# Mutating a minibinder against a Sphingobacterium DUF4286 protein

The target is a DUF4286 domain-containing protein from Sphingobacterium.

Target sequence: MYLYNISIITEDSVHAEIMDWVKTEILSQNEYPAKFLALLNSPHEGQTHCIQLVVEKEQDIETFNAKYLVPFQEFISTSHHGKAFIFDSIMKYL

Starting minibinder: SRKRRNRRLIRKARRKLKELEKIVKNAKYVGESEEDAEQMFQQGLDRVKQAKEKVKKLSTKTSESHIRLVIALIGAIADFFKQMSSNQ

Backbone model:
Amino acid sequence: MYLYNISIITEDSVHAEIMDWVKTEILSQNEYPAKFLALLNSPHEGQTHCIQLVVEKEQDIETFNAKYLVPFQEFISTSHHGKAFIFDSIMKYL
Amino acid sequence: SRKRRNRRLIRKARRKLKELEKIVKNAKYVGESEEDAEQMFQQGLDRVKQAKEKVKKLSTKTSESHIRLVIALIGAIADFFKQMSSNQ
Repeated sequence: MYLYNISIITEDSVHAEIMDWVKTEILSQNEYPAKFLALLNSPHEGQTHCIQLVVEKEQDIETFNAKYLVPFQEFISTSHHGKAFIFDSIMKYL
Repeated sequence: SRKRRNRRLIRKARRKLKELEKIVKNAKYVGESEEDAEQMFQQGLDRVKQAKEKVKKLSTKTSESHIRLVIALIGAIADFFKQMSSNQ
């Protein structure tokens, strides 16, 4: 069992649009158990949010990535180039 | 001036990147096996590489908001890998 974390770092100017995209294009359609989190008390500028996904197999991460994160990165690159970043991390439950 | 401020911000980004490298390289990762711990370490190195590529592209002609966002990316990675390491 795995925890897949996607951290999303946005400028304030694009934050609302990116969060709406995540809710509409990812969270409303995603079938895996997921949480959407805001990072509180960040010492840096911008805003950080996380999608945290719980899946049984690493293959489920690849499926989620291809279906949702690749288009998400394309959206950022096309519409908000340089105004948001994402990074992901895979963790295994012990 | 804006160029002088941007130079100071870029120096901050480079300093934060070095701090991130230390956090990732010194972290003690927990896993069921040495392979699981090595995978976490490798993920940390990949995030350092991502941050390095963004910092490498910064110049005094880069917008101030973009430089600050790169600093935010470094900070977010650092915070994440700090939480994943053992601090007992």

All structures and binding changes here are computed predictions, not lab measurements.

## 1. D36->F/V70->I/A76->P

Binder D36, in helix 2, forms a salt bridge with target K92. In helix 3, V70 and A76 touch target F85 and I9, respectively. Gain, loss or no change from these mutations?

Result: A large predicted loss, so the starting design remains the parent sequence. The variant cannot be placed reliably on the target. Proline may disrupt helix 3, and phenylalanine cannot form the salt bridge, but neither effect is isolated.

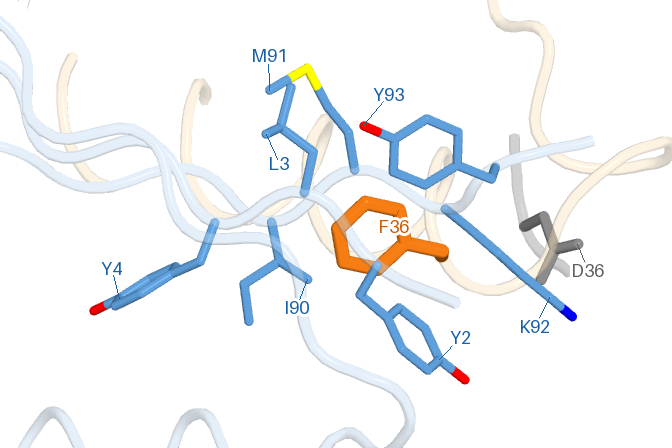
D36->F laid onto the parent's pose, with the old side chain gray, the new one orange, and target residues including M91, K92 and Y93 blue. In every panel, a dashed line is a polar contact in that particular model; the text counts only contacts that most of the models share.

## 2. S65->G/L69->F/A76->G

Binder S65 hydrogen-bonds to target E11, L69 nestles among target I9, T10, E11, K83, A84 and F85, and A76 meets target I9. Does this variant hold the target any differently?

Result: Yes, its predicted hold is much weaker, and the parent stays. F69 keeps leucine's partners, but both glycines only graze the target, and binder Q43 loses target I90. Glycine probably costs both contact and helix stability.

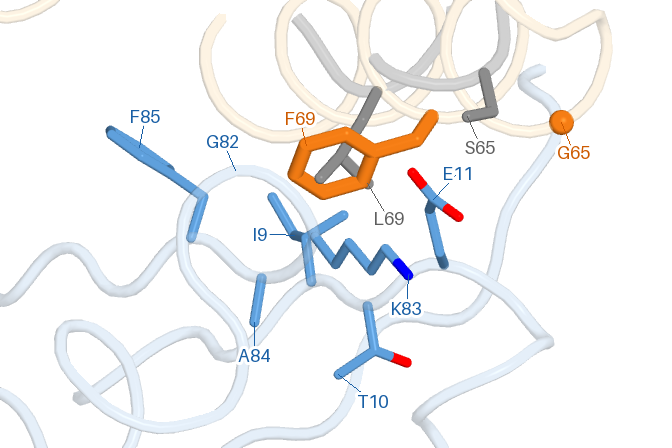
L69->F and S65->G near target I9, E11 and F85.

## 3. I77->M/M84->Y

Farther along helix 3, binder I77 rests on target F87 and binder M84 on target M91. Does this pair of mutations strengthen, weaken or preserve binding?

Result: Preserves it, by this estimate, and the parent is kept. M77 still reaches target F87, while Y84 only brushes target M91. Binder R68 loses its salt bridge to target E45, but new packing by binder L73 and A76 on target F87 may compensate.

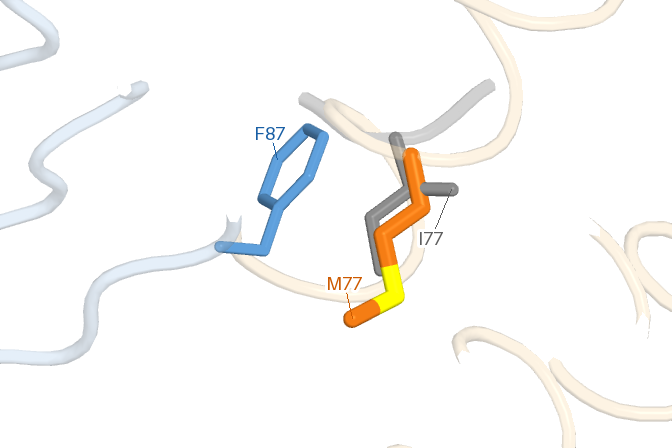
I77->M beside target F87.

## 4. R68->Y/A72->W

These helix 3 residues face a target loop, R68 pairing with its E45 and A72 touching its H44. Is the target bound more firmly with two aromatics here?

Result: No, far less firmly in the prediction, so neither is kept. W72 spreads over target I9, H44, E45 and G46, but Y68 finds no lasting partner. Losing the charge pair was tolerated in variant 3, so the fuller loss of contact at 68, or tryptophan's bulk, may matter more.

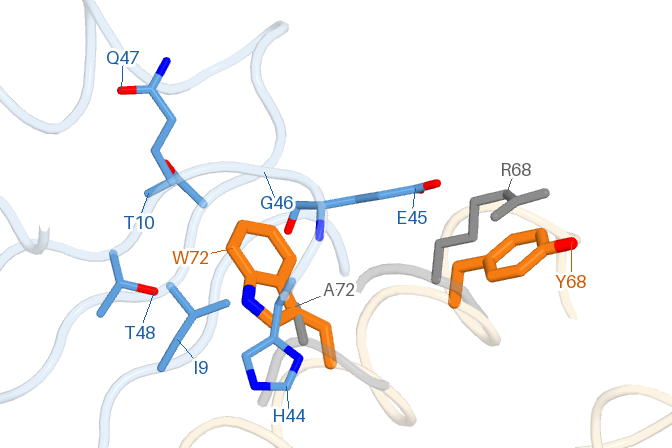
A72->W and R68->Y near target I9, H44, E45 and G46.

## 5. E32->Y/R68->N/I77->W

Binder E32, in a loop, pairs with target K92 and touches target L94. Binder R68 pairs with target E45, and I77 meets target F87. Do these mutations help or harm?

Result: They harm predicted binding and are dropped. N68 and W77 keep their neighbours, but Y32 disengages and both salt bridges disappear. Binder Q43 and Q50 also lose hydrogen bonds to the target backbone, so weakened polar anchoring is a plausible cause.

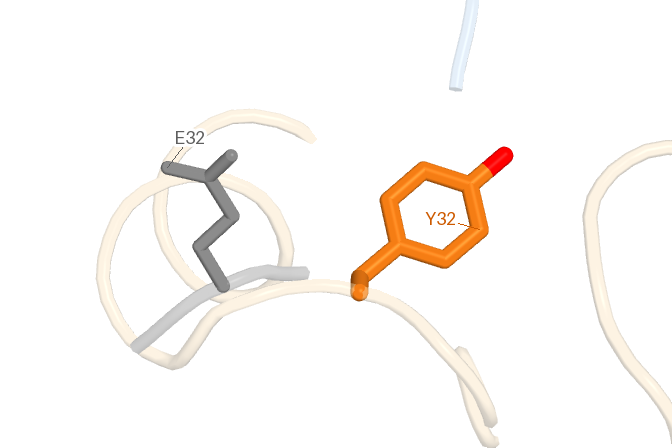
E32->Y, with the parent laid onto the new pose and no target residue close enough to draw.

## 6. I77->A/F80->L/M84->A

Binder F80 covers target N5, F87, S89 and M91, flanked by I77 on target F87 and M84 on target M91. Does shrinking all three leave binding unchanged?

Result: No, predicted binding falls sharply, and the parent stands. L80 retains only target F87, A77 hardly reaches it, and A84 loses contact. These target strands seem to need more coverage than the smaller side chains supply.

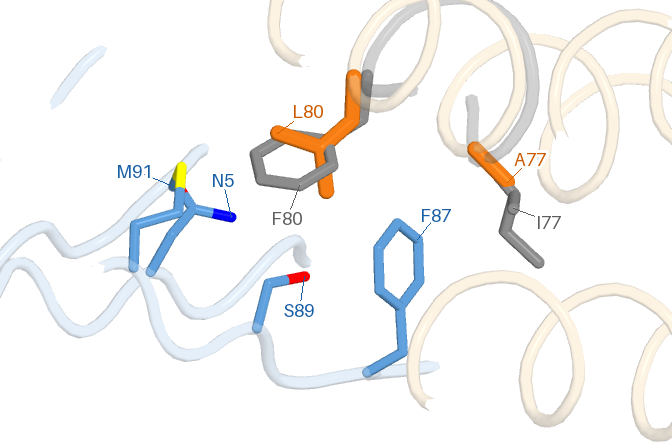
F80->L and I77->A with target N5, F87, S89 and M91.

## 7. R47->I/A72->S

Binder R47, in helix 2, lies against target F87 and holds target D88 through a salt bridge and a backbone hydrogen bond. Binder A72 touches target H44. Is this a gain, a loss or no change?

Result: A large computed loss, leaving the parent in place. S72 gains a hydrogen bond to the backbone of target E45, but I47 scarcely meets arginine's partners, and binder Q50 loses its bond to target I86. A short, uncharged side chain probably cannot replace arginine's reach and polar tip.

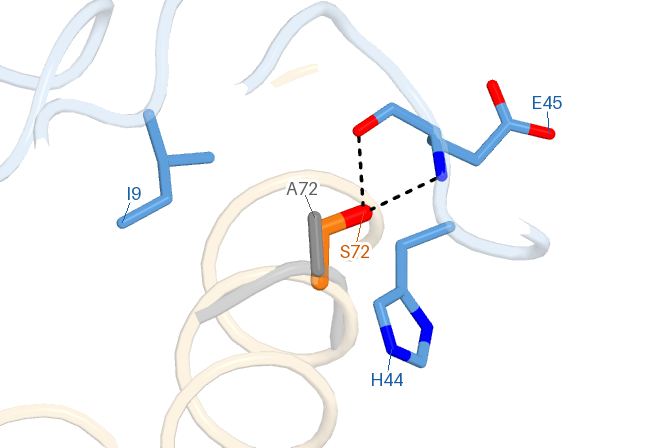
A72->S near target I9, H44 and E45.

## 8. E32->L/Q43->R

Binder E32 contacts target K92 and L94. Binder Q43, in helix 2, leans on target I90 and hydrogen-bonds to its backbone. Does swapping both change the binder's hold?

Result: Yes, it is predicted to loosen, and the variant is set aside. L32 keeps only target L94. R43 gains a salt bridge to target E58 but gives up the backbone bond. The new charge pair apparently does not repay the lost polar contacts.

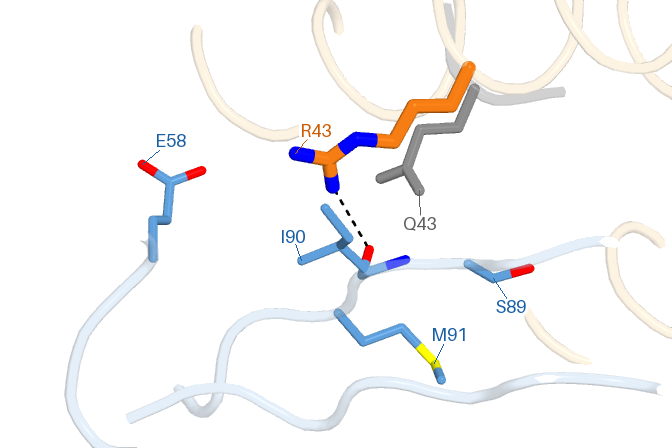
Q43->R with target E58, S89, I90 and M91.

## 9. A72->I/F81->L

In helix 3, binder A72 touches target H44, while F81 only skims target S89. What is the best estimate here: stronger, weaker or preserved binding?

Result: Preserved, as modelled, so the parent continues. I72 reaches target I9, H44 and E45, and L81 has no stable contact. Position 72 appears to have room for isoleucine, though the added packing brings no net benefit in this pair.

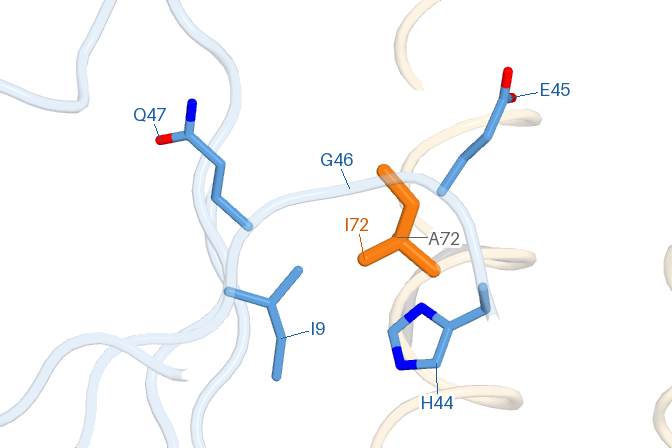
A72->I beside target I9, H44 and E45.

## 10. A76->I/M84->L

Binder A76 offers just a methyl group to target I9, and binder M84 lies against target M91. Does this variant bind more firmly than the parent?

Result: Yes, it is predicted to bind more firmly, and it becomes the parent sequence. I76 contacts target I9, H44, T48 and F87, while L84 makes only glancing contact with target M91. Isoleucine likely fills a hollow that alanine left open, although the two mutations are not tested separately.

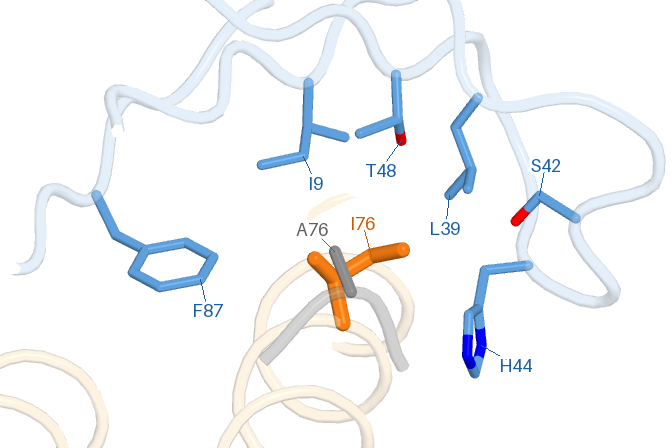
A76->I among target I9, H44, T48 and F87.

## 11. E32->Q/S86->V

Both positions lie in binder loops. In this parent, E32 touches only target L94, and S86 has no consistent partner. Does the pair help or harm?

Result: It helps predicted binding, and both mutations carry forward. Q32 still touches target L94, and V86 remains unengaged. Binder L84 settles onto target M91, while binder L69 loses target E11. These small shifts do not clearly explain the gain.

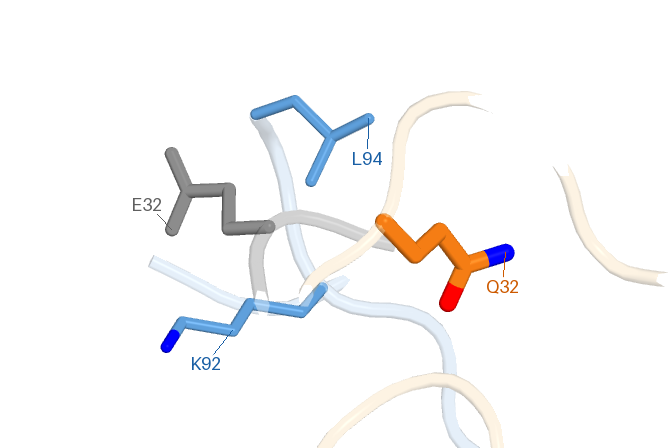
E32->Q near target K92 and L94.

## 12. R68->L/A72->D

Binder R68 and A72 now both touch target E45, with arginine supplying a salt bridge. Do these mutations leave binding unchanged?

Result: No, computed binding drops steeply, and the parent is retained. L68 nearly loses target E45, while D72 hydrogen-bonds to the backbone of target E45 and G46. Removing a positive charge and adding a negative one beside a glutamate probably outweighs those bonds.

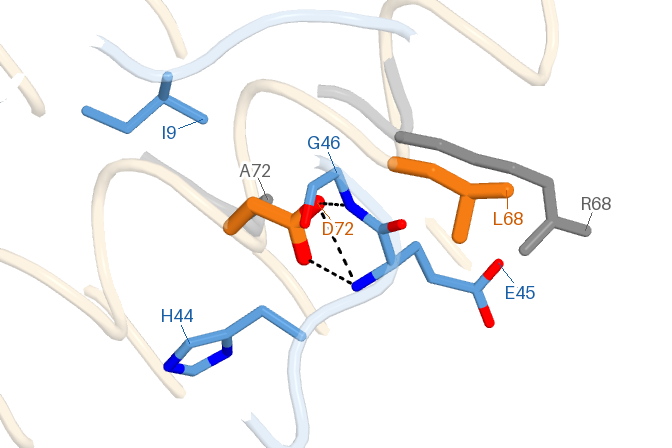
A72->D and R68->L with target H44, E45 and G46.

## 13. I76->A/L84->M

Binder I76 sits among target I9, H44, T48 and F87, and L84 touches target M91. Gain, loss or no change from restoring the starting residues?

Result: A predicted loss, so I76 and L84 stay. A76 reaches only target I9, whereas M84 keeps target M91. This supports the inference that filling the space at binder position 76 matters.

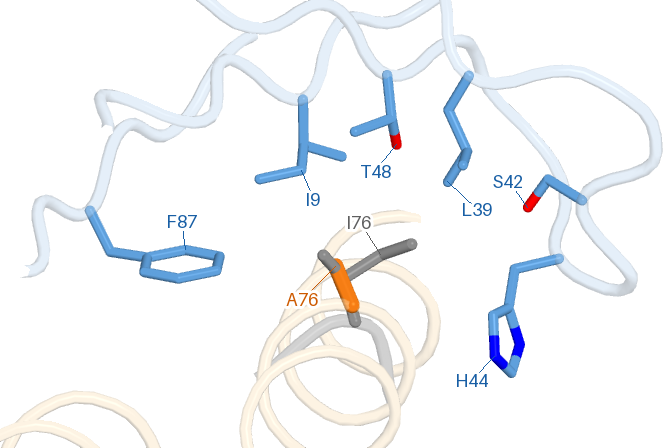
I76->A among target I9, H44, T48 and F87.

## 14. Q43->L/K54->R/L73->W

Binder Q43 bonds to the backbone of target I90. Binder K54, in helix 2, and L73, in helix 3, both rest on target F85. Does this variant hold on any differently?

Result: Yes, it loses much of its predicted hold and is discarded. R54 and W73 keep target F85, but L43 cannot make glutamine's hydrogen bond. W73 bonds to the backbone of target I86 as binder Q50 lets go of it, and binder I76 loses target F87. The large ring may be displacing its neighbours.

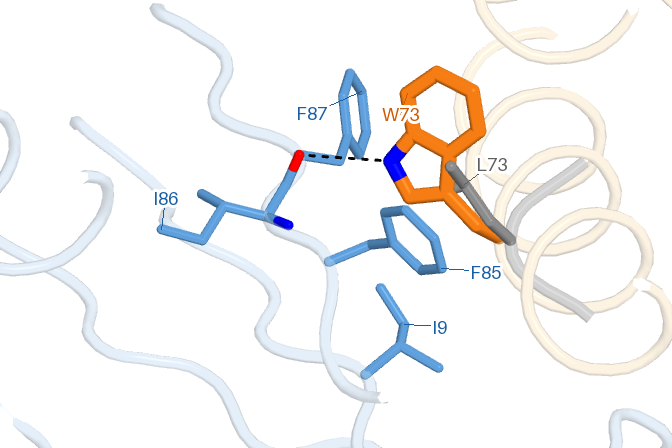
L73->W near target I9, F85, I86 and F87.

## 15. D36->P/R47->L/H66->Y

Binder D36 and R47 form salt bridges with target K92 and D88, respectively, and binder H66 touches target G82. Is binding likely to strengthen, weaken or stay level?

Result: It weakens, by this estimate, and the parent stays. Y66 adds contact with target F85, P36 touches target L94, and L47 keeps target F87. That packing probably cannot replace both salt bridges, and proline may also strain helix 2.

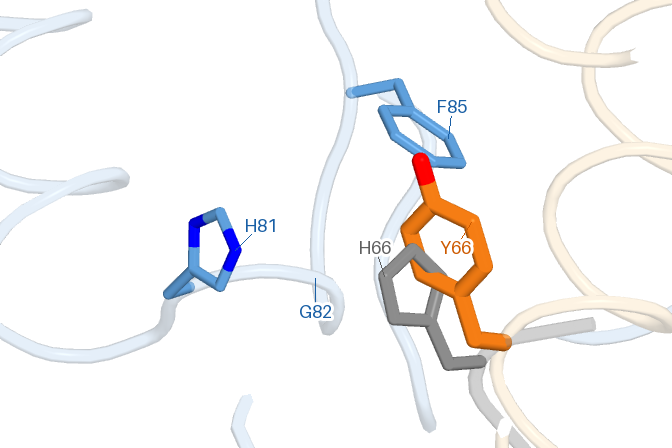
H66->Y with target H81, G82 and F85.

## 16. V30->E/K54->E/F80->H

Binder V30 sits in a loop with no regular target contact. Binder K54 touches target F85, and F80 covers target F87, S89 and M91. Is the target held more firmly after these mutations?

Result: Yes, more firmly as modelled, making this the parent sequence. H80 keeps the ring's packing and adds a hydrogen bond to target S89. E54 still touches target F85, and E30 stays unengaged. The new bond is a plausible contributor, but so is the binder's reduced positive charge.

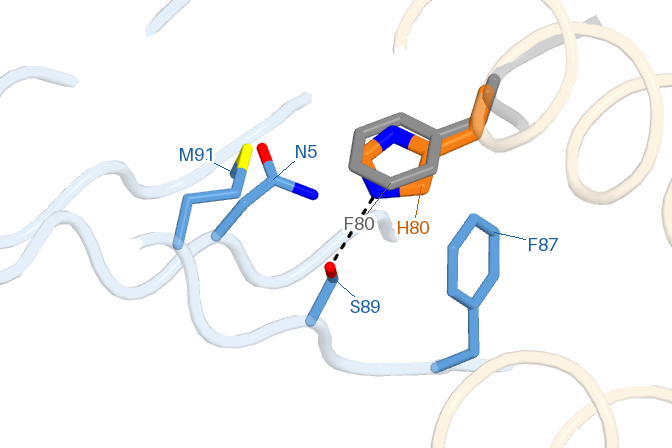
F80->H with target N5, F87, S89 and M91.

## 17. R47->F/L84->F

Binder R47 lies on target F87 and bonds to target D88, while binder L84 meets target M91. Do two phenylalanines help or harm?

Result: They harm predicted binding, and neither is adopted. F47 touches target F87 and D88 without polar bonds, F84 only grazes target M91, and binder H80 loses its bond to target S89. Again, a nonpolar residue seems a poor substitute for arginine at 47.

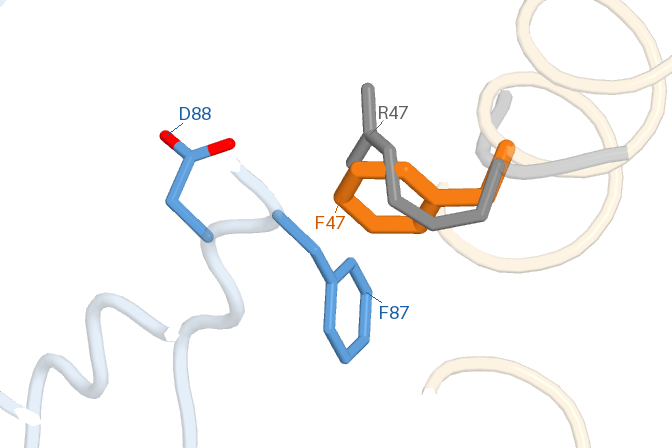
R47->F beside target F87 and D88.

## What this target wants from a binder

The best design is variant 16, predicted to bind far better than the start. It carries V30->E/E32->Q/K54->E/A76->I/F80->H/M84->L/S86->V.

Final sequence: SRKRRNRRLIRKARRKLKELEKIVKNAKYEGQSEEDAEQMFQQGLDRVKQAKEEVKKLSTKTSESHIRLVIALIGIIADHFKQLSVNQ

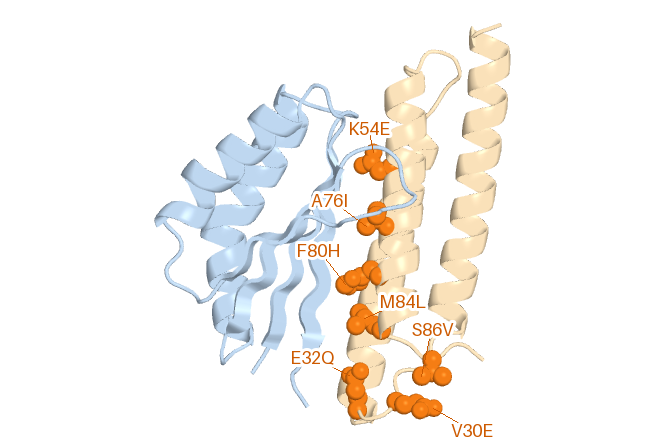
The final complex, with the target pale blue, the binder pale orange, and side chains that differ from the start as orange spheres.

The predictions favor a nonpolar face on binder helix 3, with L69, V70, L73, I76 and I77 covering the target patch around I9, F85 and F87. Binder position 76 appears to prefer isoleucine to alanine. Position 80 suits a ring, with histidine also bonding to target S89, and leucine at 84 maintains contact with target M91.

Around that core, they favor polar anchors. Binder Q43 and Q50 bond to the target backbone at I90 and I86, and binder S65 bonds to target E11. Binder D36, R47 and R68 pair with target K92, D88 and E45, respectively. Every variant that replaces R47 or R68, or loses the Q50 bond, has weaker predicted binding.

The predictions disfavor proline or glycine in the binder's contact helices, tryptophan at 72 or 73, an acid beside target E45, and shrinking binder positions 77, 80 and 84 together. Because every variant combines mutations, these preferences at individual positions remain inferences.